# A nanobody against bacterial lumazine synthase

The target is a bacterial 6,7-dimethyl-8-ribityllumazine synthase, an enzyme of riboflavin biosynthesis.

Target sequence: MSRFLIVEARFYDHLNDMLVAGARAALTAAGHQVDVITVPGALEIPGAIALADGAGDYDGYVGIGVVIRGETYHFEIVAGESARGIMALTMDGIAIGNGILTVENEQQALVRADPAQKDKGGEAAKAAIALLKLRERFGA

Starting nanobody (VHH): EVQLQASGGGLVQAGGSLRLSCAASRSIFGALYMGWYRQAPGKQRELVASILDSGRTHYPDSVKGRFAISRDNAENTVYLQMNSLKPEDTAVYYCNTLFDNGRSFWGQGTQVTVSS

Predicted complex (target, then binder):
């Protein structure tokens, strides 16, 4: 049994609800405890994970958010830098599953968020579990 | 293994109402997410209502204000109340339930036909 933290950015409440439900389902199925916190945006997710891991209360993490392309370059900055931040933390050995959707429209997001369809929240949680197992296998 | 049984479909005139039921073969206490979906011929399946274990619901704009999802844990059943029905609501309706064991289950469909 391990403790996982879901860090979410909620611009689209119903899509986040679906992603979180999928992630919670996968984590509880594996016998883990799950807490959820909310941050202002996807750019804050990597930093919040880093702060939480530094405090030492959690073994693994799932980042959850929905970034839908708009008119400006802002989408590319948010999508790219949130992913880059998460990647950097995972290369330091922090077990993180990335459930931040980066899509062109709401329909693409809905199909991916829905636990009955692509269930990207559940997939992100399973990735976090897998990384934690690898960390335990290779760490001392 | 959970069996979901959807019922309550039928033929109704536009402006009418129907109540769909999705009965589970065991307790829905551990259900984290429950949803109703519909699929018209030649169309993709679409979500029309969802309810979380917290009780929070969601509806797409096409049905908002007309459809209401609810759950009755004592009866192990999820309901979809459909009011002010339109011919565009004609479809096969399906329920889905995601449990805290990570398993998701689909019910068999029930046909809803709304005549003009």
């Amino acid at each position: 049994m391990s403790r996982f933290l879901i860090v979410e950015a909620r611009f689209y409440d119903h899509l986040n609800d679906m992603l979180v439900a999928g992630a919670r389902a996968a984590l509880t199925a594996a016998g883990h405890q799950v807490d959820v916190i909310t941050v202002p945006g996807a750019l804050e997710i990597p930093g919040a994970i880093a702060l939480a891991d530094g405090a030492g209360d959690y073994d693994g993490y799932v980042g959850i958010g929905v970034v839908i392309r708009g008119e400006t370059y802002h989408f590319e900055i948010v999508a790219g830098e949130s992913a880059r931040g998460i990647m950097a933390l995972t290369m330091d050995g922090i077990a993180i599953g990335n459930g931040i959707l980066t899509v062109e429209n709401e329909q693409q997001a809905l199909v991916r968020a829905d636990p009955a369809q692509k269930d990207k929240g559940g997939e992100a949680a399973k990735a976090a579990i897998a990384l934690l197992k690898l960390r335990e296998r290779f760490g001392a | 293994e959970v069996q979901l049984q959807a019922s309550g479909g039928g033929l109704v005139q536009a402006g009418g109402s129907l109540r769909l039921s999705c009965a589970a073969s065991r307790s829905i206490f551990g259900a984290l997410y429950m949803g109703w979906y519909r699929q018209a011929p030649g169309k993709q399946r679409e979500l029309v209502a969802s309810i979380l274990d917290s009780g929070r619901t969601h509806y797409p704009d096409s049905v908002k204000g007309r459809f209401a999802i609810s759950r009755d844990n004592a009866e192990n059943t999820v309901y979809l109340q459909m009011n002010s029905l339109k011919p565009e609501d004609t479809a096969v309706y399906y329920c889905n339930t995601l449990f805290d064991n990570g398993r998701s289950f689909w019910g068999q469909g029930t046909q809803v036909t709304v005549s003009s």

The site is mainly helical, running from His14 to Ala29 and taking in Glu106 and Leu110. Loops contribute Arg10 and the stretch from Asp114 to Gln117. Numbering is sequential along each chain and follows no antibody scheme.

All structures and outcomes here are computed, so experiments could tell a different story. Each candidate is compared with the baseline, the best design up to that point.

## CDR3 and CDR1 along the helix and the Pro115 loop

Asp100Leu, in CDR3, comes out behind in the prediction. The binder's aspartate makes a backbone hydrogen bond to target Thr28 and a backbone-to-backbone bond with Ala29, and leucine keeps only the first. The hydrophobic side chain gains no packing, which suggests that this position suits a polar residue better.

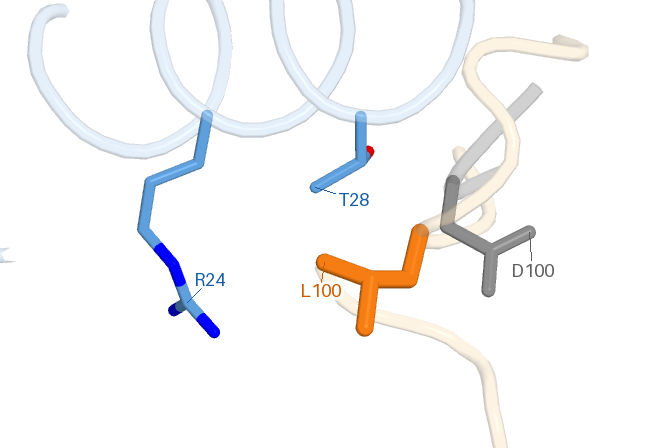
Asp100Leu near target Arg24 and Thr28, with the old side chain in gray, the new one in orange and target residues in blue. Each close-up shows one of several predicted models, with close polar atoms joined by dashes; a bond that most other predictions lack is treated as absent in the text.

With Tyr33Phe, in CDR1, computed binding goes up, and the candidate becomes the baseline. Both rings rest against target Met18 and Pro115, so the contacts alone do not explain the gain. The tyrosine hydroxyl has no hydrogen bond to the target, and removing it may spare the cost of placing a polar group against nonpolar surface.

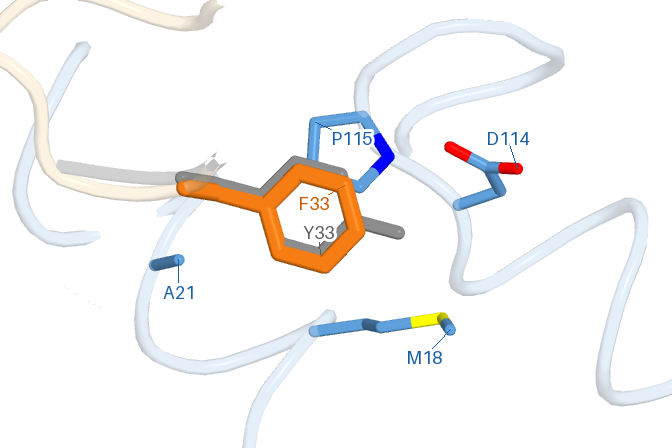
Tyr33Phe with target Met18, Ala21, Asp114 and Pro115.

Leu98Val, in CDR3, leaves predicted binding about level and is not kept. Leucine touches target Ala21, Ala25 and Pro115, while the shorter valine reaches only Pro115. The two alanine contacts appear to be dispensable.

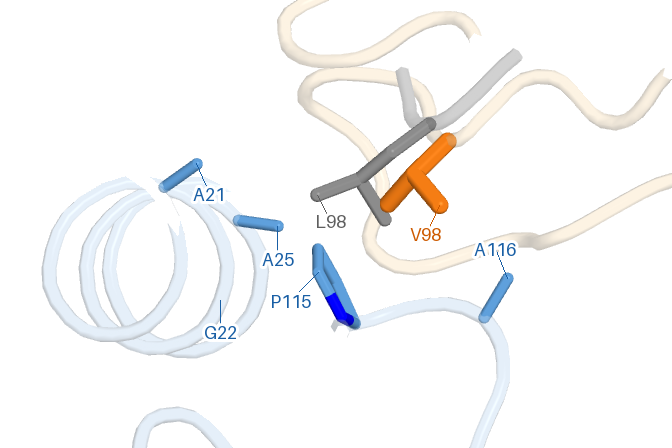
Leu98Val with target Ala21, Gly22, Ala25, Pro115 and Ala116.

Asn101Leu, also in CDR3, is expected to hurt badly. Asparagine only grazes target Ala25 and Ala29, and leucine grazes Ala29 alone. So small a contact change does not account for the loss. Asparagine tolerates backbone angles that leucine disfavors, so the loop's shape may be involved.

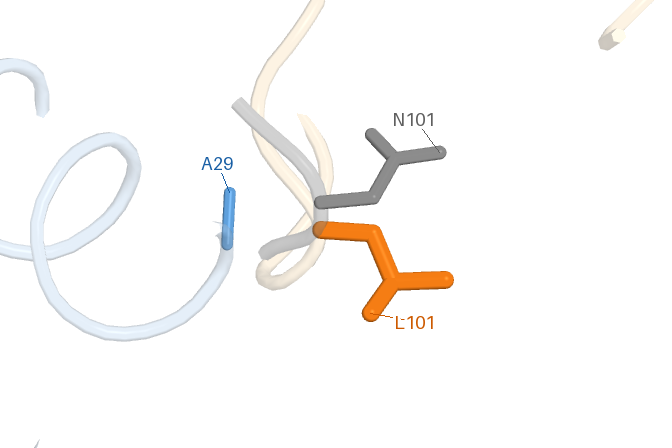
Asn101Leu beside target Ala29.

## CDR2 facing His14 and Asp17

His58Tyr is superior by the score and joins Phe33 in the baseline. The binder's histidine contacts only target His14, whereas tyrosine also reaches Met18 and Leu110. The larger ring plausibly helps by covering these hydrophobic side chains.

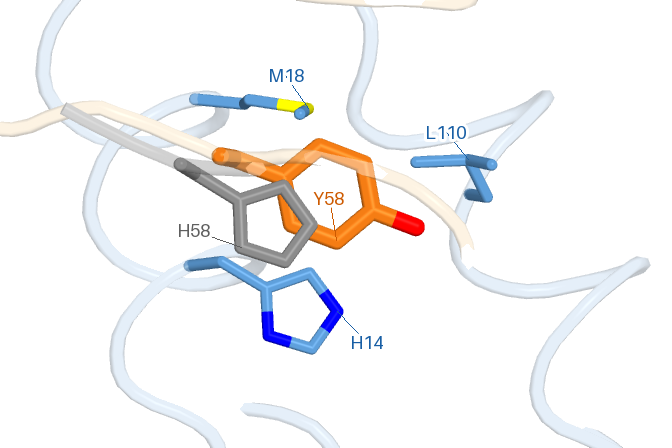
His58Tyr with target His14, Met18 and Leu110.

Leu52Val comes out ahead in the prediction and is carried forward too. Either binder side chain lies against target Asp17, so no new contact explains the improvement. A compact residue may fit more easily there, with less hydrophobic bulk beside the carboxylate.

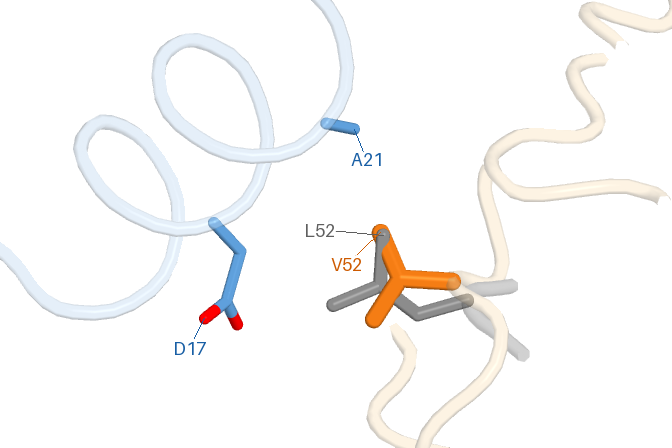
Leu52Val with target Asp17 and Ala21.

## CDR1 beside Met18

Phe33Val is inferior by the score. Phenylalanine sits against target Met18 and Pro115, but valine only brushes Ala21 and Pro115. Binder Tyr58 also loses Met18, and Arg56 stops packing against Asp17. New contacts, from binder Leu47 to target Leu110 and from Arg56 to Asp13 (including a salt bridge), do not make up the difference. Position 33 seems to need the reach of a ring as well as a nonpolar surface.

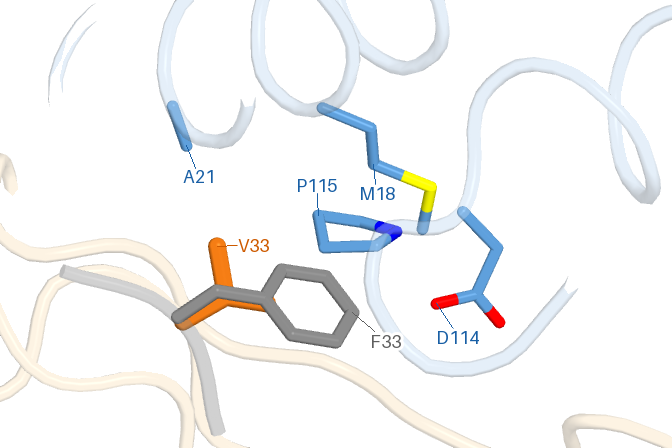
Phe33Val with target Met18, Ala21, Asp114 and Pro115.

## CDR2 between Arg10 and Leu110

Tyr58Gly makes no real difference to computed binding, and tyrosine stays. The ring's packing against target His14, Met18 and Leu110 shrinks to a faint touch on His14. Meanwhile, binder Leu47 picks up Met18, Asp61 comes near the like charge of target Glu106, and Asn96 loses Ala116. The tyrosine contacts are therefore not essential in the model, perhaps because Leu47 partly stands in for them.

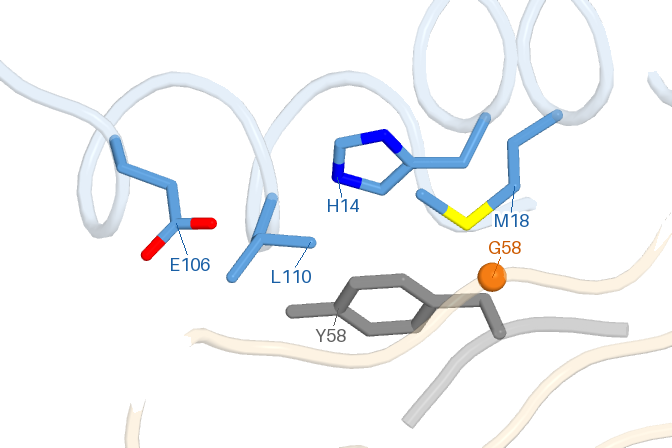
Tyr58Gly with target His14, Met18, Glu106 and Leu110.

Computed binding goes down sharply with Tyr58Arg. Arginine keeps target His14, leaves Met18 and Leu110, packs against Asp13 and forms salt bridges with Asp13 and Asp17. Binder Phe33 gains Ala21, and Leu47 gains Met18. However, the new positive charge lies close to target Arg10, in a region that already holds binder Arg56. Repulsion and the cost of stripping water from charged groups may outweigh the salt bridges.

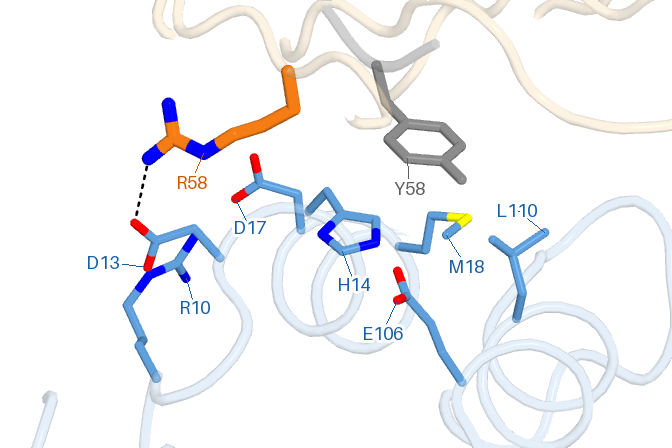
Tyr58Arg with target Arg10, Asp13, His14, Asp17, Met18, Glu106 and Leu110.

## CDR3 near Ala25

Gly102Val falls far behind in the prediction. The binder's glycine lightly touches target Ala25 and Ala29, and valine holds no consistent contact with the target. Those slight contacts hardly explain the drop. As at position 101, loop geometry is a possible cause, since branched valine cannot easily adopt many of glycine's conformations.

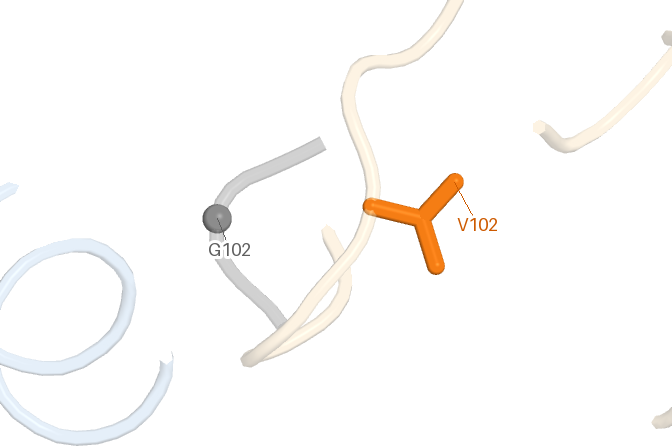
Gly102Val, with the old binder laid onto the new pose and no target residue close enough to be drawn.

Leu98Met is about even by the score and is not adopted. In this baseline, the binder's leucine contacts target Ala25 and Pro115, and the flexible methionine adds Ala21 and Gly22. Together with the valine result, this suggests that position 98 accepts hydrophobic residues of several sizes, all of which keep Pro115.

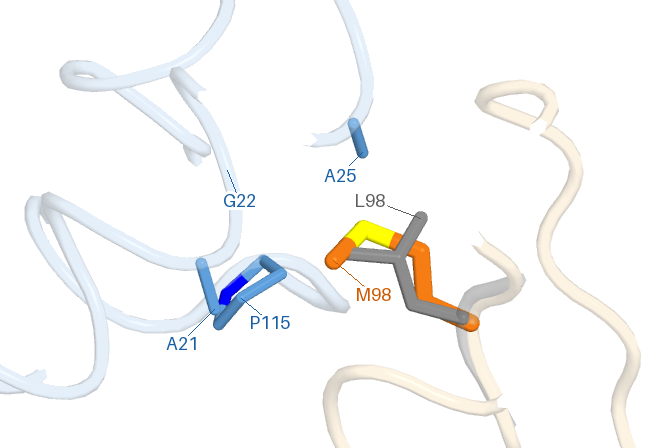
Leu98Met with target Ala21, Gly22, Ala25 and Pro115.

## CDR2 around His14 and Met18

Tyr58Leu is expected to hurt. Leucine retains target His14 and Leu110 but misses Met18. Binder Leu47 gains Leu110, Arg56 gains His14, and Thr57 makes a backbone hydrogen bond to His14. One tentative reading is that Met18 benefits from cover on this side, which Tyr58 gives directly and the glycine variant supplies through Leu47. The arginine variant has that cover too, but brings its charge with it.

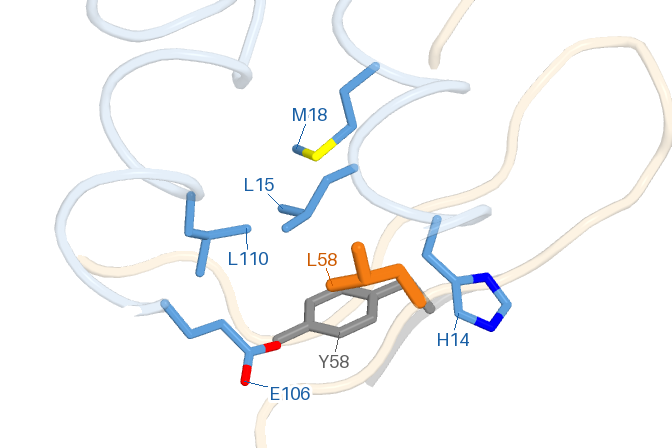
Tyr58Leu with target His14, Leu15, Met18, Glu106 and Leu110.

For Val52Tyr, computed binding goes down. Tyrosine keeps valine's contact with target Asp17 and extends to Met18, but binder Phe33 loses its own contact with Met18. The two rings appear to compete for that residue. Both tyrosine and leucine trail valine here, consistent with limited room.

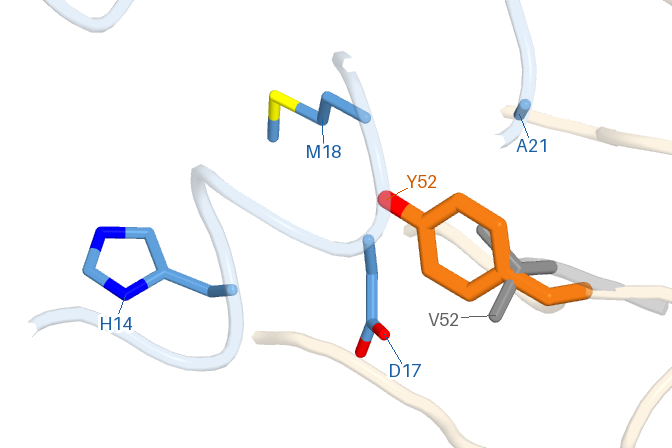
Val52Tyr with target His14, Asp17, Met18 and Ala21.

## CDR3 at Thr28

Asp100Thr is expected neither to help nor to hurt, so aspartate remains. In this baseline, the binder's aspartate has only the backbone hydrogen bond to target Thr28. Threonine keeps it and restores the backbone bond with Ala29, with no evident benefit. The negative charge seems unnecessary, and leucine's earlier loss may owe more to polarity than to the Ala29 bond.

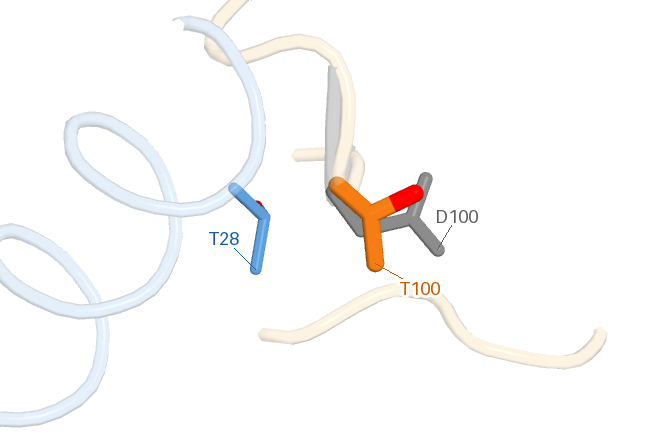
Asp100Thr beside target Thr28.

## CDR2 at Asp17 and Arg10

Arg56Glu ties with the baseline in the prediction and is not kept. The binder's arginine packs against target Asp17 and forms a salt bridge with it, but also sits near the positive Arg10. Glutamate gives up both the bridge and the like-charge pairing with Arg10, making only marginal contact with Asp17. Attraction and repulsion may roughly cancel on this mixed-charge surface.

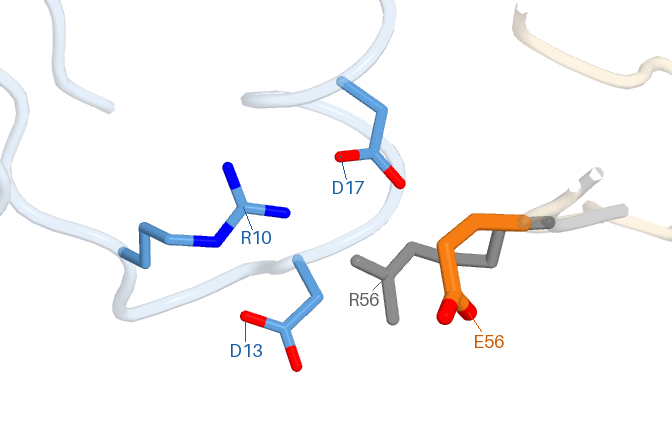
Arg56Glu with target Arg10, Asp13 and Asp17.

## The whole interface

The best design is Tyr33Phe + Leu52Val + His58Tyr. It comes out far ahead of the starting nanobody in the prediction, and its interface is modelled with confidence.

Final sequence: EVQLQASGGGLVQAGGSLRLSCAASRSIFGALFMGWYRQAPGKQRELVASIVDSGRTYYPDSVKGRFAISRDNAENTVYLQMNSLKPEDTAVYYCNTLFDNGRSFWGQGTQVTVSS

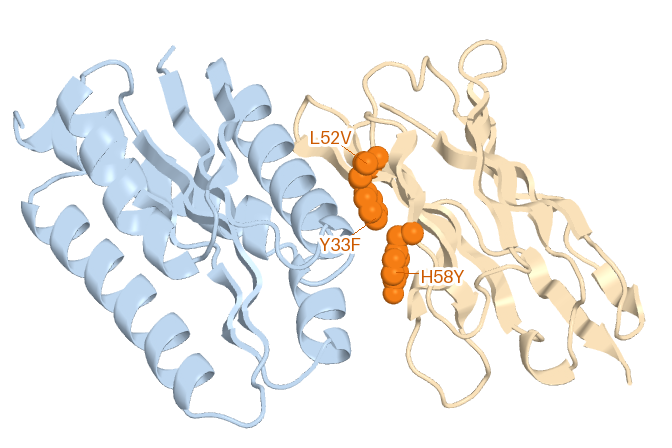
The final complex, with the target in pale blue, the binder in pale orange and side chains that differ from the start as orange spheres.

The predictions favor nonpolar cover for target Met18 and Pro115. Phenylalanine at binder position 33 supplies it, doing better than either tyrosine or valine. Position 52 prefers compact valine beside target Asp17. At position 58, tyrosine spans target His14, Met18 and Leu110, although glycine does about as well. Position 98 accepts leucine, valine or methionine, position 100 takes polar aspartate or threonine, and position 56 tolerates either charge.

Several contacts appear in both the starting and final models but are untested by mutation. Binder Leu32 lies against target Arg24 and Ala25, and Asp53 forms a salt bridge with Arg24. Framework Tyr37 hydrogen-bonds to target Asp114 and joins binder Asn96 and Trp106 around Ala116.

The predictions argue most strongly against arginine at binder position 58 and against replacing Asn101 with leucine or Gly102 with valine, even though those two CDR3 residues have little contact with the target. They also disfavor bulk at position 52 and leucine at 58 or 100. On this surface, extra contacts or salt bridges do not by themselves improve predicted binding.